Student: The target is 50S ribosomal protein L22 from Cytomitobacter: MINRFVVAKSNKIYGKPFCFQMIARSMSGCDAHRVVGALDHMPGKYARILKTLVDSAIANAMDKGIDGSLIVDEVVVGRGKYLKRIEFKGRGRVGTKYRPFSNIRVVLKNV

The starting antibody Fv, numbered sequentially along each chain, is: VH: EVQLVQSGAEVKKPGASVKVSCKASGYTFTYSFMHWVRQAPGQGLEWMGRINPRNGATNYAQKFQGRVTMTRDTSISTAYMELSRLRSDDTAVYYCARPNLTYWGQGTLVTVSS VL: QSVLTQPPSVSEAPRQRVTISCSGSSSNIGIQNVHWYQQLPGKAPKLLIYYNNKRHAGVSDRFSGSKSGTSASLAISGLQSEDEADYYCAAPDSSTQTWVFGGGTKLTVL

Co-folded model of the target and the binder:
């Protein structure tokens, strides 16, 4: 039996790694098309971004001519940089805001 | 919920062509191959071919090469199978199905009679 | 002629076990995964077993599949009258880049 793998990844995604990971934990072992459907029904940017990555991995499989079931093998969420951002709060006050970034890799397995 | 809804039954004369449609819903149409399989009365399943709806690329069973054309319209998530120069032995139920043949359309009876 | 070979029919008494064989070649079953379909009279085929031995959602654990070499087998235990149907194996064929079916096996519960 030969299992083929397809990968999609994206780096420097604006978003908290923990929030991506909370959704990602439920994706492993599931049918990729069902995962896309489930993510499509979830509100918020974290689900939307994960859906886009799964869609990209499915598209990569199609481009390779892989025909058959695709199972989410793993979703790896890595911590990216926190970018410091100056925020003006009015009345001459200045605050600091950190913008978290994540690196995400989605692996599908043709089973 | 994945659904594949096919066009209605057709009666054709020998030498004519038939074009069967298969409208997909419940998934991203361009990210899944579409297969066509037929079954003559009292006979087994026979794979006809497949189309990659992302780019339109096709693979046909040798038996149908030259007589079958598979196309799609991504704007309405619909696949088409056209079989030309019909003969009486082309009388069959024609099915569309997704990869691993996991979801099947309801079938379209095509009857070829003189 | 079908590319994959199945017996045309099998029969067995209720509550017993039956197996349905599917014989292919090195270019299909030998290196590809096998799928099994049940077709009740007048209905479209339904997936039972995919990727040799995995049950589709909602399929009873009375159904099991296996693969060895260039052959595959579907086993049905605890036979019930509602299991009477036609059963088909299918697999991709790497040499032709097509899919191939078995000829089908009619199961009769005696």
């Amino acid at each position: 039996m030969i299992n083929r793998f397809v990968v999609a990844k994206s780096n420097k995604i604006y978003g908290k790694p923990f929030c991506f990971q909370m959704i990602a934990r439920s994706m492993s072992g599931c049918d990729a098309h069902r995962v896309v459907g489930a993510l499509d029904h979830m509100p918020g940017k974290y689900a939307r971004i994960l859906k886009t990555l799964v869609d990209s991995a499915i598209a990569n499989a199609m481009d390779k001519g892989i025909d058959g079931s695709l199972i989410v093998d793993e979703v790896v969420v890595g911590r990216g940089k926190y970018l410091k951002r100056i925020e003006f709060k009015g009345r001459g006050r200045v605050g600091t805001k950190y913008r978290p970034f994540s690196n995400i890799r989605v692996v599908l397995k043709n089973v | 919920e994945v659904q594949l809804v096919q066009s209605g039954a057709e009666v054709k004369k020998p030498g004519a062509s038939v074009k069967v449609s298969c409208k997909a819903s419940g998934y991203t149409f361009t990210y899944s191959f579409m297969h066509w399989v037929r079954q003559a009365p009292g006979q087994g399943l026979e794979w006809m071919g497949r189309i990659n709806p992302r780019n339109g690329a096709t693979n046909y069973a040798q038996k149908f090469q030259g007589r079958v054309t598979m196309t799609r319209d991504t704007s309405i998530s619909t696949a088409y199978m056209e079989l030309s120069r019909l003969r009486s032995d082309d009388t069959a139920v024609y099915y569309c199905a997704r990869p691993n043949l996991t979801y099947w359309g309801q079938g379209t009876l095509v009857t070829v009679s003189s | 002629q079908s590319v994959l070979t199945q017996p045309p029919s099998v029969s067995e008494a209720p509550r017993q076990r039956v197996t349905i064989s599917c014989s292919g070649s090195s270019s299909n079953i030998g290196i590809q995964n096998v799928h099994w379909y049940q077709q009740l009279p007048g209905k479209a085929p339904k997936l039972l077993i995919y990727y040799n031995n995995k049950r589709h959602a909602g399929v009873s654990d009375r159904f099991s599949g296996s693969k060895s070499g260039t052959s595959a087998s579907l086993a049905i235990s605890g036979l019930q009258s509602e299991d009477e149907a036609d059963y088909y194996c299918a697999a991709p064929d790497s040499s032709t880049q097509t899919w191939v079916f078995g000829g089908g096996t009619k199961l009769t519960v005696l």

Tutor: Every structure and every effect on binding described here is computed rather than measured.

Student: What do heavy-chain N55K and T102R do?

Tutor: They give a better predicted binder, which becomes the baseline. Neither original residue has a steady target contact. Now K55 in CDR-H2 pairs its positive charge with target D63, while R102 in CDR-H3 only grazes target S69. Heavy-chain R54 switches its salt bridge from target D63 to D55, and heavy-chain N100 gains hydrogen bonding to target D67. Heavy-chain R50 loses its salt bridge to target D67, and heavy-chain N52 its hydrogen bond to target M62. Pairing both helical aspartates may explain the gain, though neither edit is isolated.

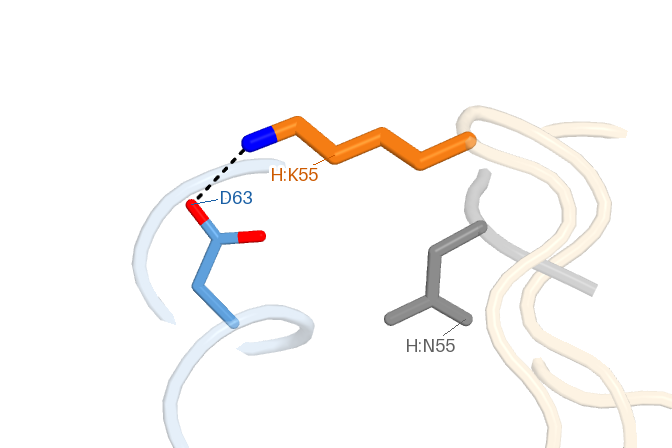
Heavy-chain N55K beside target D63, with the old side chain gray, the new one orange and the target blue. Each close-up shows one of several predicted models, with close polar atoms joined by dashes; the text counts only contacts that most of the models share.

Student: What about heavy-chain S32E in CDR-H1?

Tutor: It is expected to hurt and is dropped. Serine lightly touches target M62 and D67, whereas glutamate rests against target H33. Heavy-chain N100 also loses its hydrogen bond to the backbone of target D67, which may outweigh the new contact in this setting.

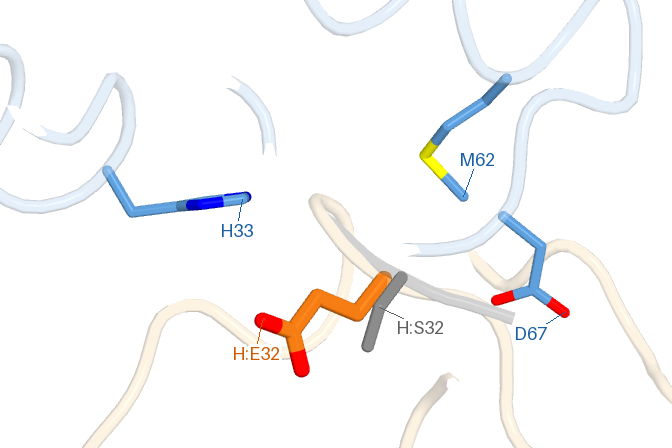
Heavy-chain S32E with target H33, M62 and D67.

Student: And heavy-chain P99S in CDR-H3?

Tutor: Predicted binding is about the same, so the baseline stays. Proline lies against target G68, while serine just brushes target D67 and G68. The proline ring appears dispensable.

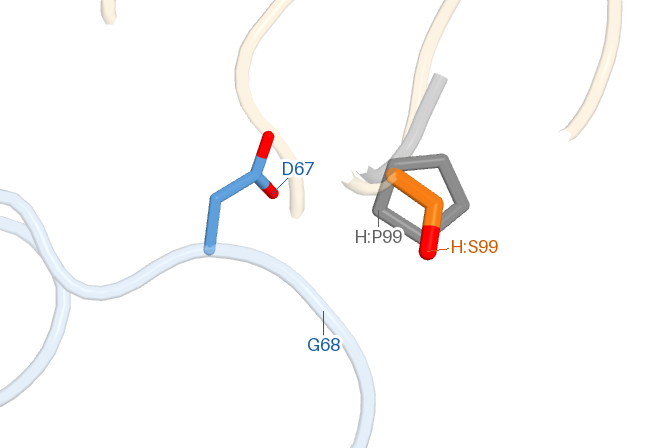
Heavy-chain P99S with target D67 and G68.

Student: How do heavy-chain Y27F and N52K fare?

Tutor: This design is a far poorer predicted binder. In the baseline, Y27 in CDR-H1 grazes target H33, and N52 in CDR-H2 sits against target M62. The variant cannot be placed reliably, so its contacts are unknown. A long, charged lysine may fit badly beside that methionine, but either edit could be responsible.

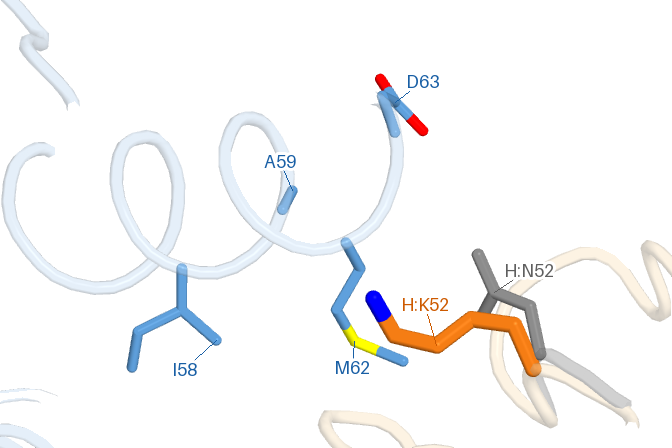
Heavy-chain N52K, laid onto the baseline pose, with target I58, A59, M62 and D63.

Student: What happens with heavy-chain Y27Q and light-chain Y51S?

Tutor: Predicted binding is essentially unchanged, and neither is kept. Heavy-chain Q27 skims target H33, as tyrosine does. Light-chain Y51 in CDR-L2 hydrogen-bonds to target N110 and the backbone of target V111, and packs against that valine. Serine only brushes target M1 and V111, and heavy-chain N100 loses its bond to the target D67 backbone. These contacts seem to contribute little overall.

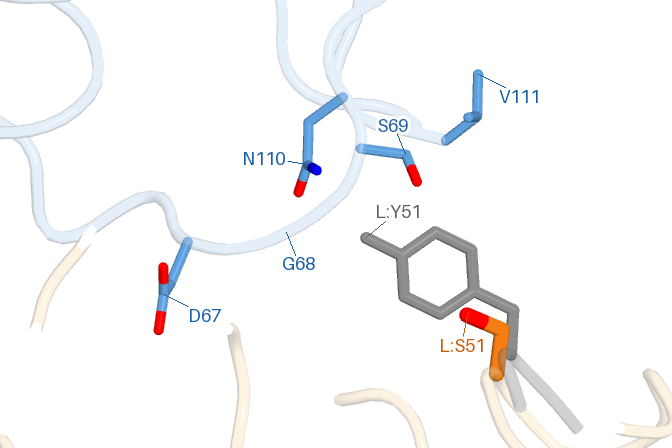
Light-chain Y51S with target S69, N110 and V111.

Student: What about heavy-chain P53G and R54G in CDR-H2?

Tutor: They are expected to hurt greatly. In the baseline, P53 hardly meets target M62, but R54 forms a salt bridge with target D55 and lies against target A59. The variant has no dependable pose. The glycines remove the charged side chain and probably loosen the loop.

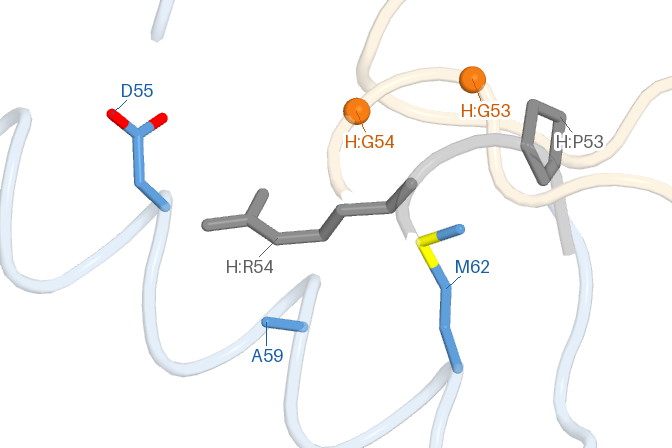
Heavy-chain P53G and R54G with target D55, A59 and M62.

Student: And heavy-chain R50K, in the same loop?

Tutor: It makes a much poorer predicted binder. Arginine only grazes target G65 in the baseline, and the lysine design has no trustworthy placement, so the contacts do not explain the loss. Positive charge alone is apparently insufficient here.

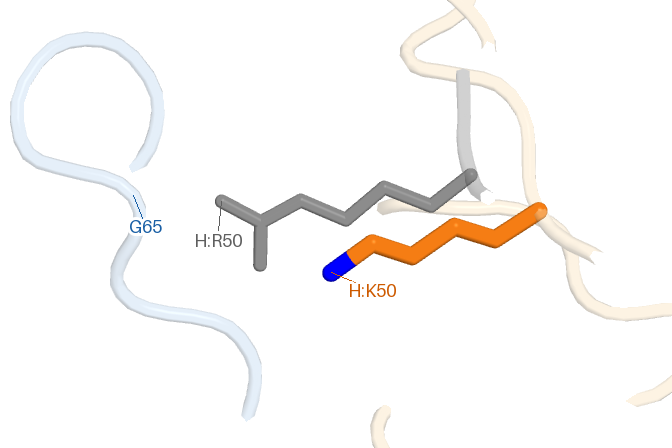
Heavy-chain R50K with target G65.

Student: What do heavy-chain N52Y and light-chain I31W do?

Tutor: Together they are expected to hurt badly. Heavy-chain N52 rests on target M62, and light-chain I31 in CDR-L1 just reaches target I2. With both aromatic replacements, no reliable pose emerges. Both designs that enlarge heavy-chain N52 do poorly, suggesting limited room, although each carries another edit.

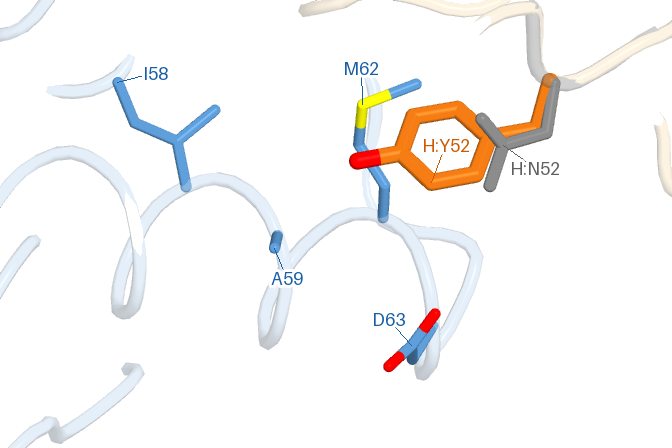
Heavy-chain N52Y, laid onto the baseline pose, with target I58, A59, M62 and D63.

Student: How does light-chain Y51N fare?

Tutor: It is expected to help and joins the baseline. Asparagine keeps the hydrogen bond to the backbone of target V111, giving up tyrosine's packing there and its bond to target N110. A compact side chain that still bonds to the end of this strand may suit the site. Serine, seen in a neutral pair of edits, is compact but lacks that bond.

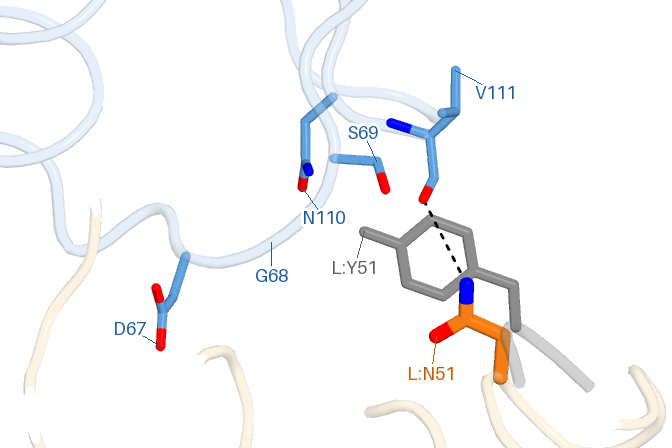
Light-chain Y51N with target S69, N110 and V111.

Student: What about heavy-chain T30Y and Y31Q in CDR-H1?

Tutor: The result is a far poorer predicted binder. Heavy-chain Y31 covers a helical patch formed by target H33, V36, D55 and I58, and hydrogen-bonds to that aspartate. Glutamine engages only target H33, through packing and a backbone hydrogen bond. Heavy-chain position 30 goes from grazing target M62 to lying against target D55, and heavy-chain N100 gains packing with target G68. Neither seems to replace the lost coverage.

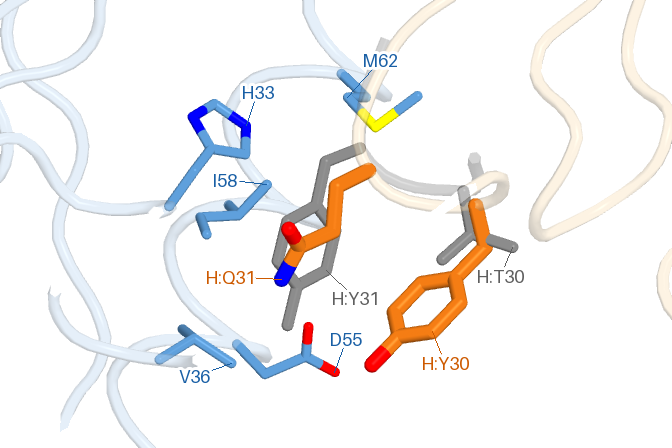
Heavy-chain T30Y and Y31Q with target H33, V36, D55, I58 and M62.

Student: And heavy-chain Y31Q alone?

Tutor: It is expected to hurt, though less than the pair. Glutamine keeps the bond to target D55 and packing with target I58, but loses target H33 and V36. Heavy-chain R50 gains bonds to target G65 and D67, and light-chain W99 to target D67. However, the links from heavy-chain F33, R54 and P99 to target D67, D55 and G68, respectively, are lost. Tyrosine's broad ring probably matters, and T30Y appears to add its own cost in the pair.

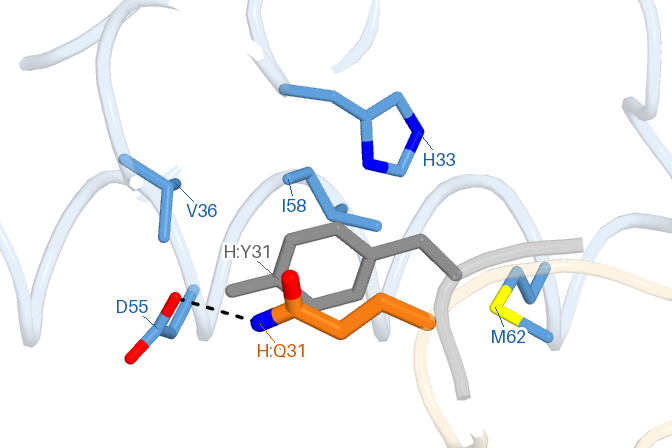
Heavy-chain Y31Q with target H33, V36, D55 and I58.

Student: What happens with heavy-chain T30I, Y31M, H35Y and R54F?

Tutor: This is a much poorer predicted binder. Heavy-chain T30 has little contact to lose, but the other edits remove the side chains bonding to target D55 (heavy-chain Y31 and R54) and target D67 (heavy-chain H35, in CDR-H1). Stripping partners from these aspartates is a plausible cause, but the new pose is uncertain and no single edit can be blamed.

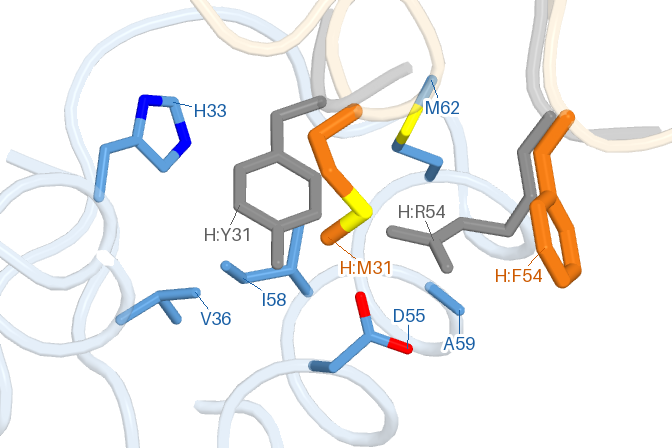
Heavy-chain Y31M and R54F, laid onto the baseline pose, with target H33, V36, D55, I58 and A59.

Student: What does heavy-chain R54T do?

Tutor: It is expected to hurt severely. Arginine's salt bridge to target D55 and packing against target A59 disappear, and threonine makes no lasting contact. Reaching this acidic spot on the helix seems to take a long, positive side chain.

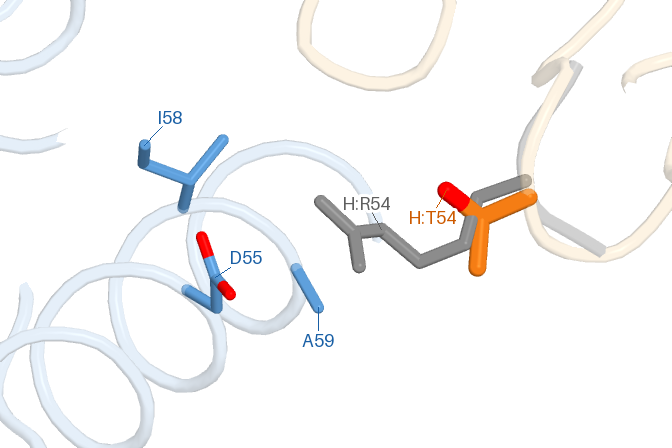
Heavy-chain R54T with target D55, I58 and A59.

Student: How about heavy-chain T28I, P99T and N100G with light-chain N33D?

Tutor: That design is a better predicted binder and becomes the baseline. In CDR-H1, I28 adds hydrophobic packing against target V36, where threonine has no steady contact. In CDR-H3, T99 lies against target G68 as proline does, and G100 keeps its backbone bond to target D67 while shedding asparagine's other contacts there. Light-chain position 33 in CDR-L1 loses its faint touch with target M1. Heavy-chain R50 regains its salt bridge to target D67, heavy-chain F33 loses its backbone bond to that residue, and heavy-chain R102 bonds to the target V111 backbone. The credit belongs to the group.

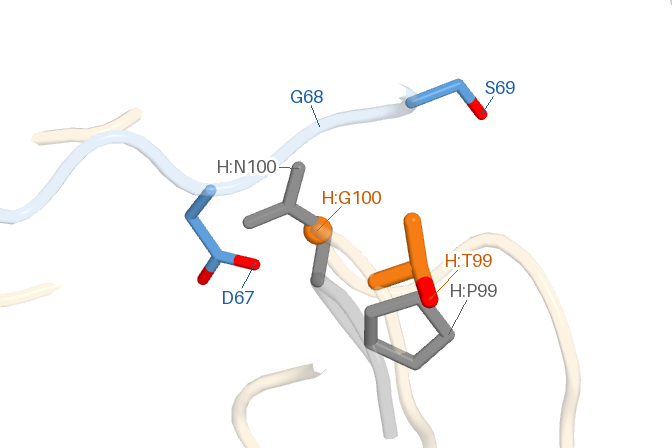
Heavy-chain P99T and N100G with target D67, G68 and S69.

Student: And heavy-chain T99Y?

Tutor: A far poorer predicted binder results. Tyrosine keeps threonine's packing against target G68, adds packing with target H33 and S69, and hydrogen-bonds to that histidine. Those gains do not explain the outcome. Since proline, serine and threonine are tolerated, the ring may be too bulky.

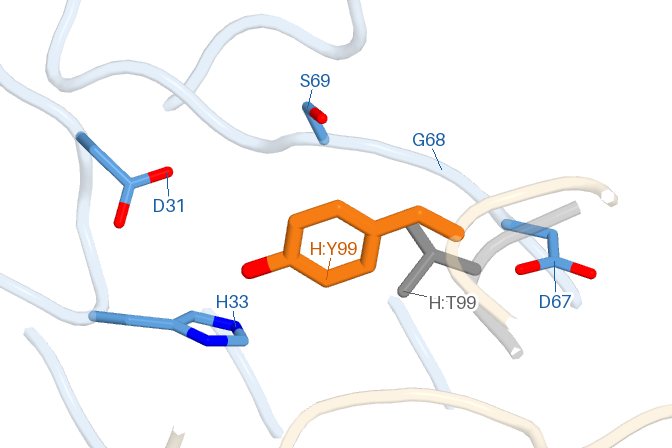
Heavy-chain T99Y with target H33, G68 and S69.

Student: What do heavy-chain Y27R and S32E do?

Tutor: They are expected to help, and both enter the baseline. Heavy-chain Y27 has no steady contact by now, whereas arginine forms a salt bridge with target D31. Heavy-chain S32 merely brushes target M62, whereas E32 and R27 both pack against and hydrogen-bond to target H33. Heavy-chain T99 also gains packing with target S69. Since S32E alone is unfavorable in an earlier baseline, its value may depend on the arginine or the intervening edits.

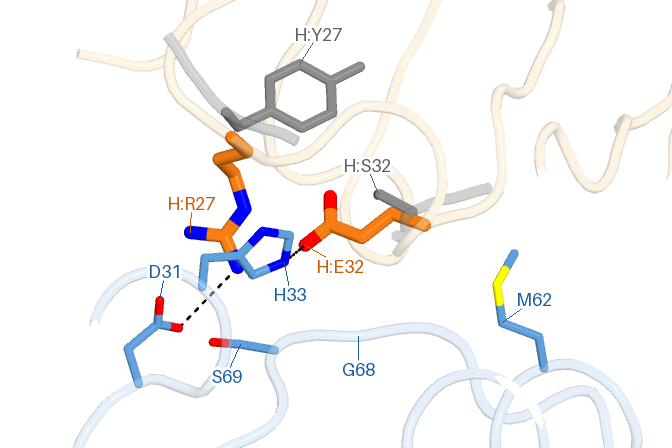
Heavy-chain Y27R and S32E with target D31, H33, M62 and S69.

Student: What about heavy-chain Y31F, E32M, T99S and G100N?

Tutor: They make a much poorer predicted binder and are discarded. Heavy-chain F31 keeps packing with target H33, V36 and I58 but, lacking the hydroxyl, loses target D55. Heavy-chain M32 gives up target H33, heavy-chain S99 only skims target D67 to S69, and heavy-chain R27 loses target D31 and H33. Heavy-chain N100 and F33 add bonds to target D67, and heavy-chain R54 adds packing with target I58 and M62. The lost polar contacts probably outweigh these gains.

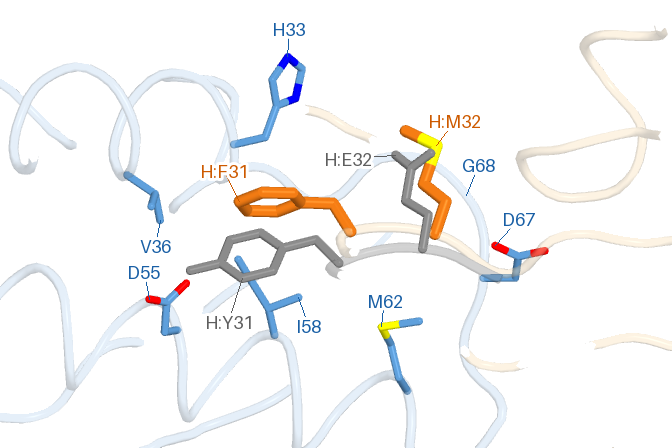
Heavy-chain Y31F and E32M with target H33, V36, D55 and I58.

Student: Which design is best overall?

Tutor: The one carrying heavy-chain Y27R, T28I, S32E, N55K, P99T, N100G and T102R, plus light-chain N33D and Y51N. It is a far better predicted binder than the start, with a confidently modelled interface.

Its sequence is: VH: EVQLVQSGAEVKKPGASVKVSCKASGRIFTYEFMHWVRQAPGQGLEWMGRINPRKGATNYAQKFQGRVTMTRDTSISTAYMELSRLRSDDTAVYYCARTGLRYWGQGTLVTVSS VL: QSVLTQPPSVSEAPRQRVTISCSGSSSNIGIQDVHWYQQLPGKAPKLLIYNNNKRHAGVSDRFSGSKSGTSASLAISGLQSEDEADYYCAAPDSSTQTWVFGGGTKLTVL

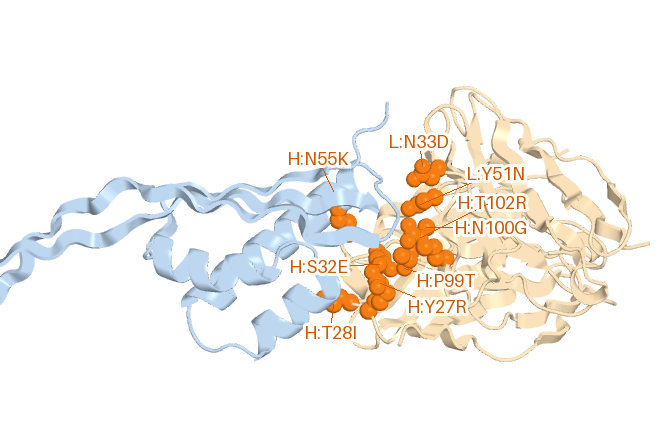
The whole final complex, with the target pale blue, the binder pale orange and side chains that differ from the start as orange spheres.

Student: What does this target want from a binder?

Tutor: The predictions favor positive side chains facing its aspartates: heavy-chain R27, R50, R54 and K55 pair with target D31, D67, D55 and D63, respectively. On the helical surface, they favor heavy-chain Y31 for its ring and hydroxyl, hydrophobic I28 against target V36, and E32, alongside R27, at target H33. Single edits support heavy-chain Y31, R50 and R54 most directly.

Around target M62 to S69, the favored design uses heavy-chain F33 for aromatic packing, H35 for hydrogen bonding, and compact residues at 52, 99 and 100. The light chain contacts little: asparagine is preferred at light-chain 51, and light-chain D33 forms a salt bridge with target R4 in the final model.

The predictions argue against replacing heavy-chain Y31 or R54, swapping heavy-chain R50 even for lysine, and adding bulk at heavy-chain 99 or, less certainly, 30 and 52.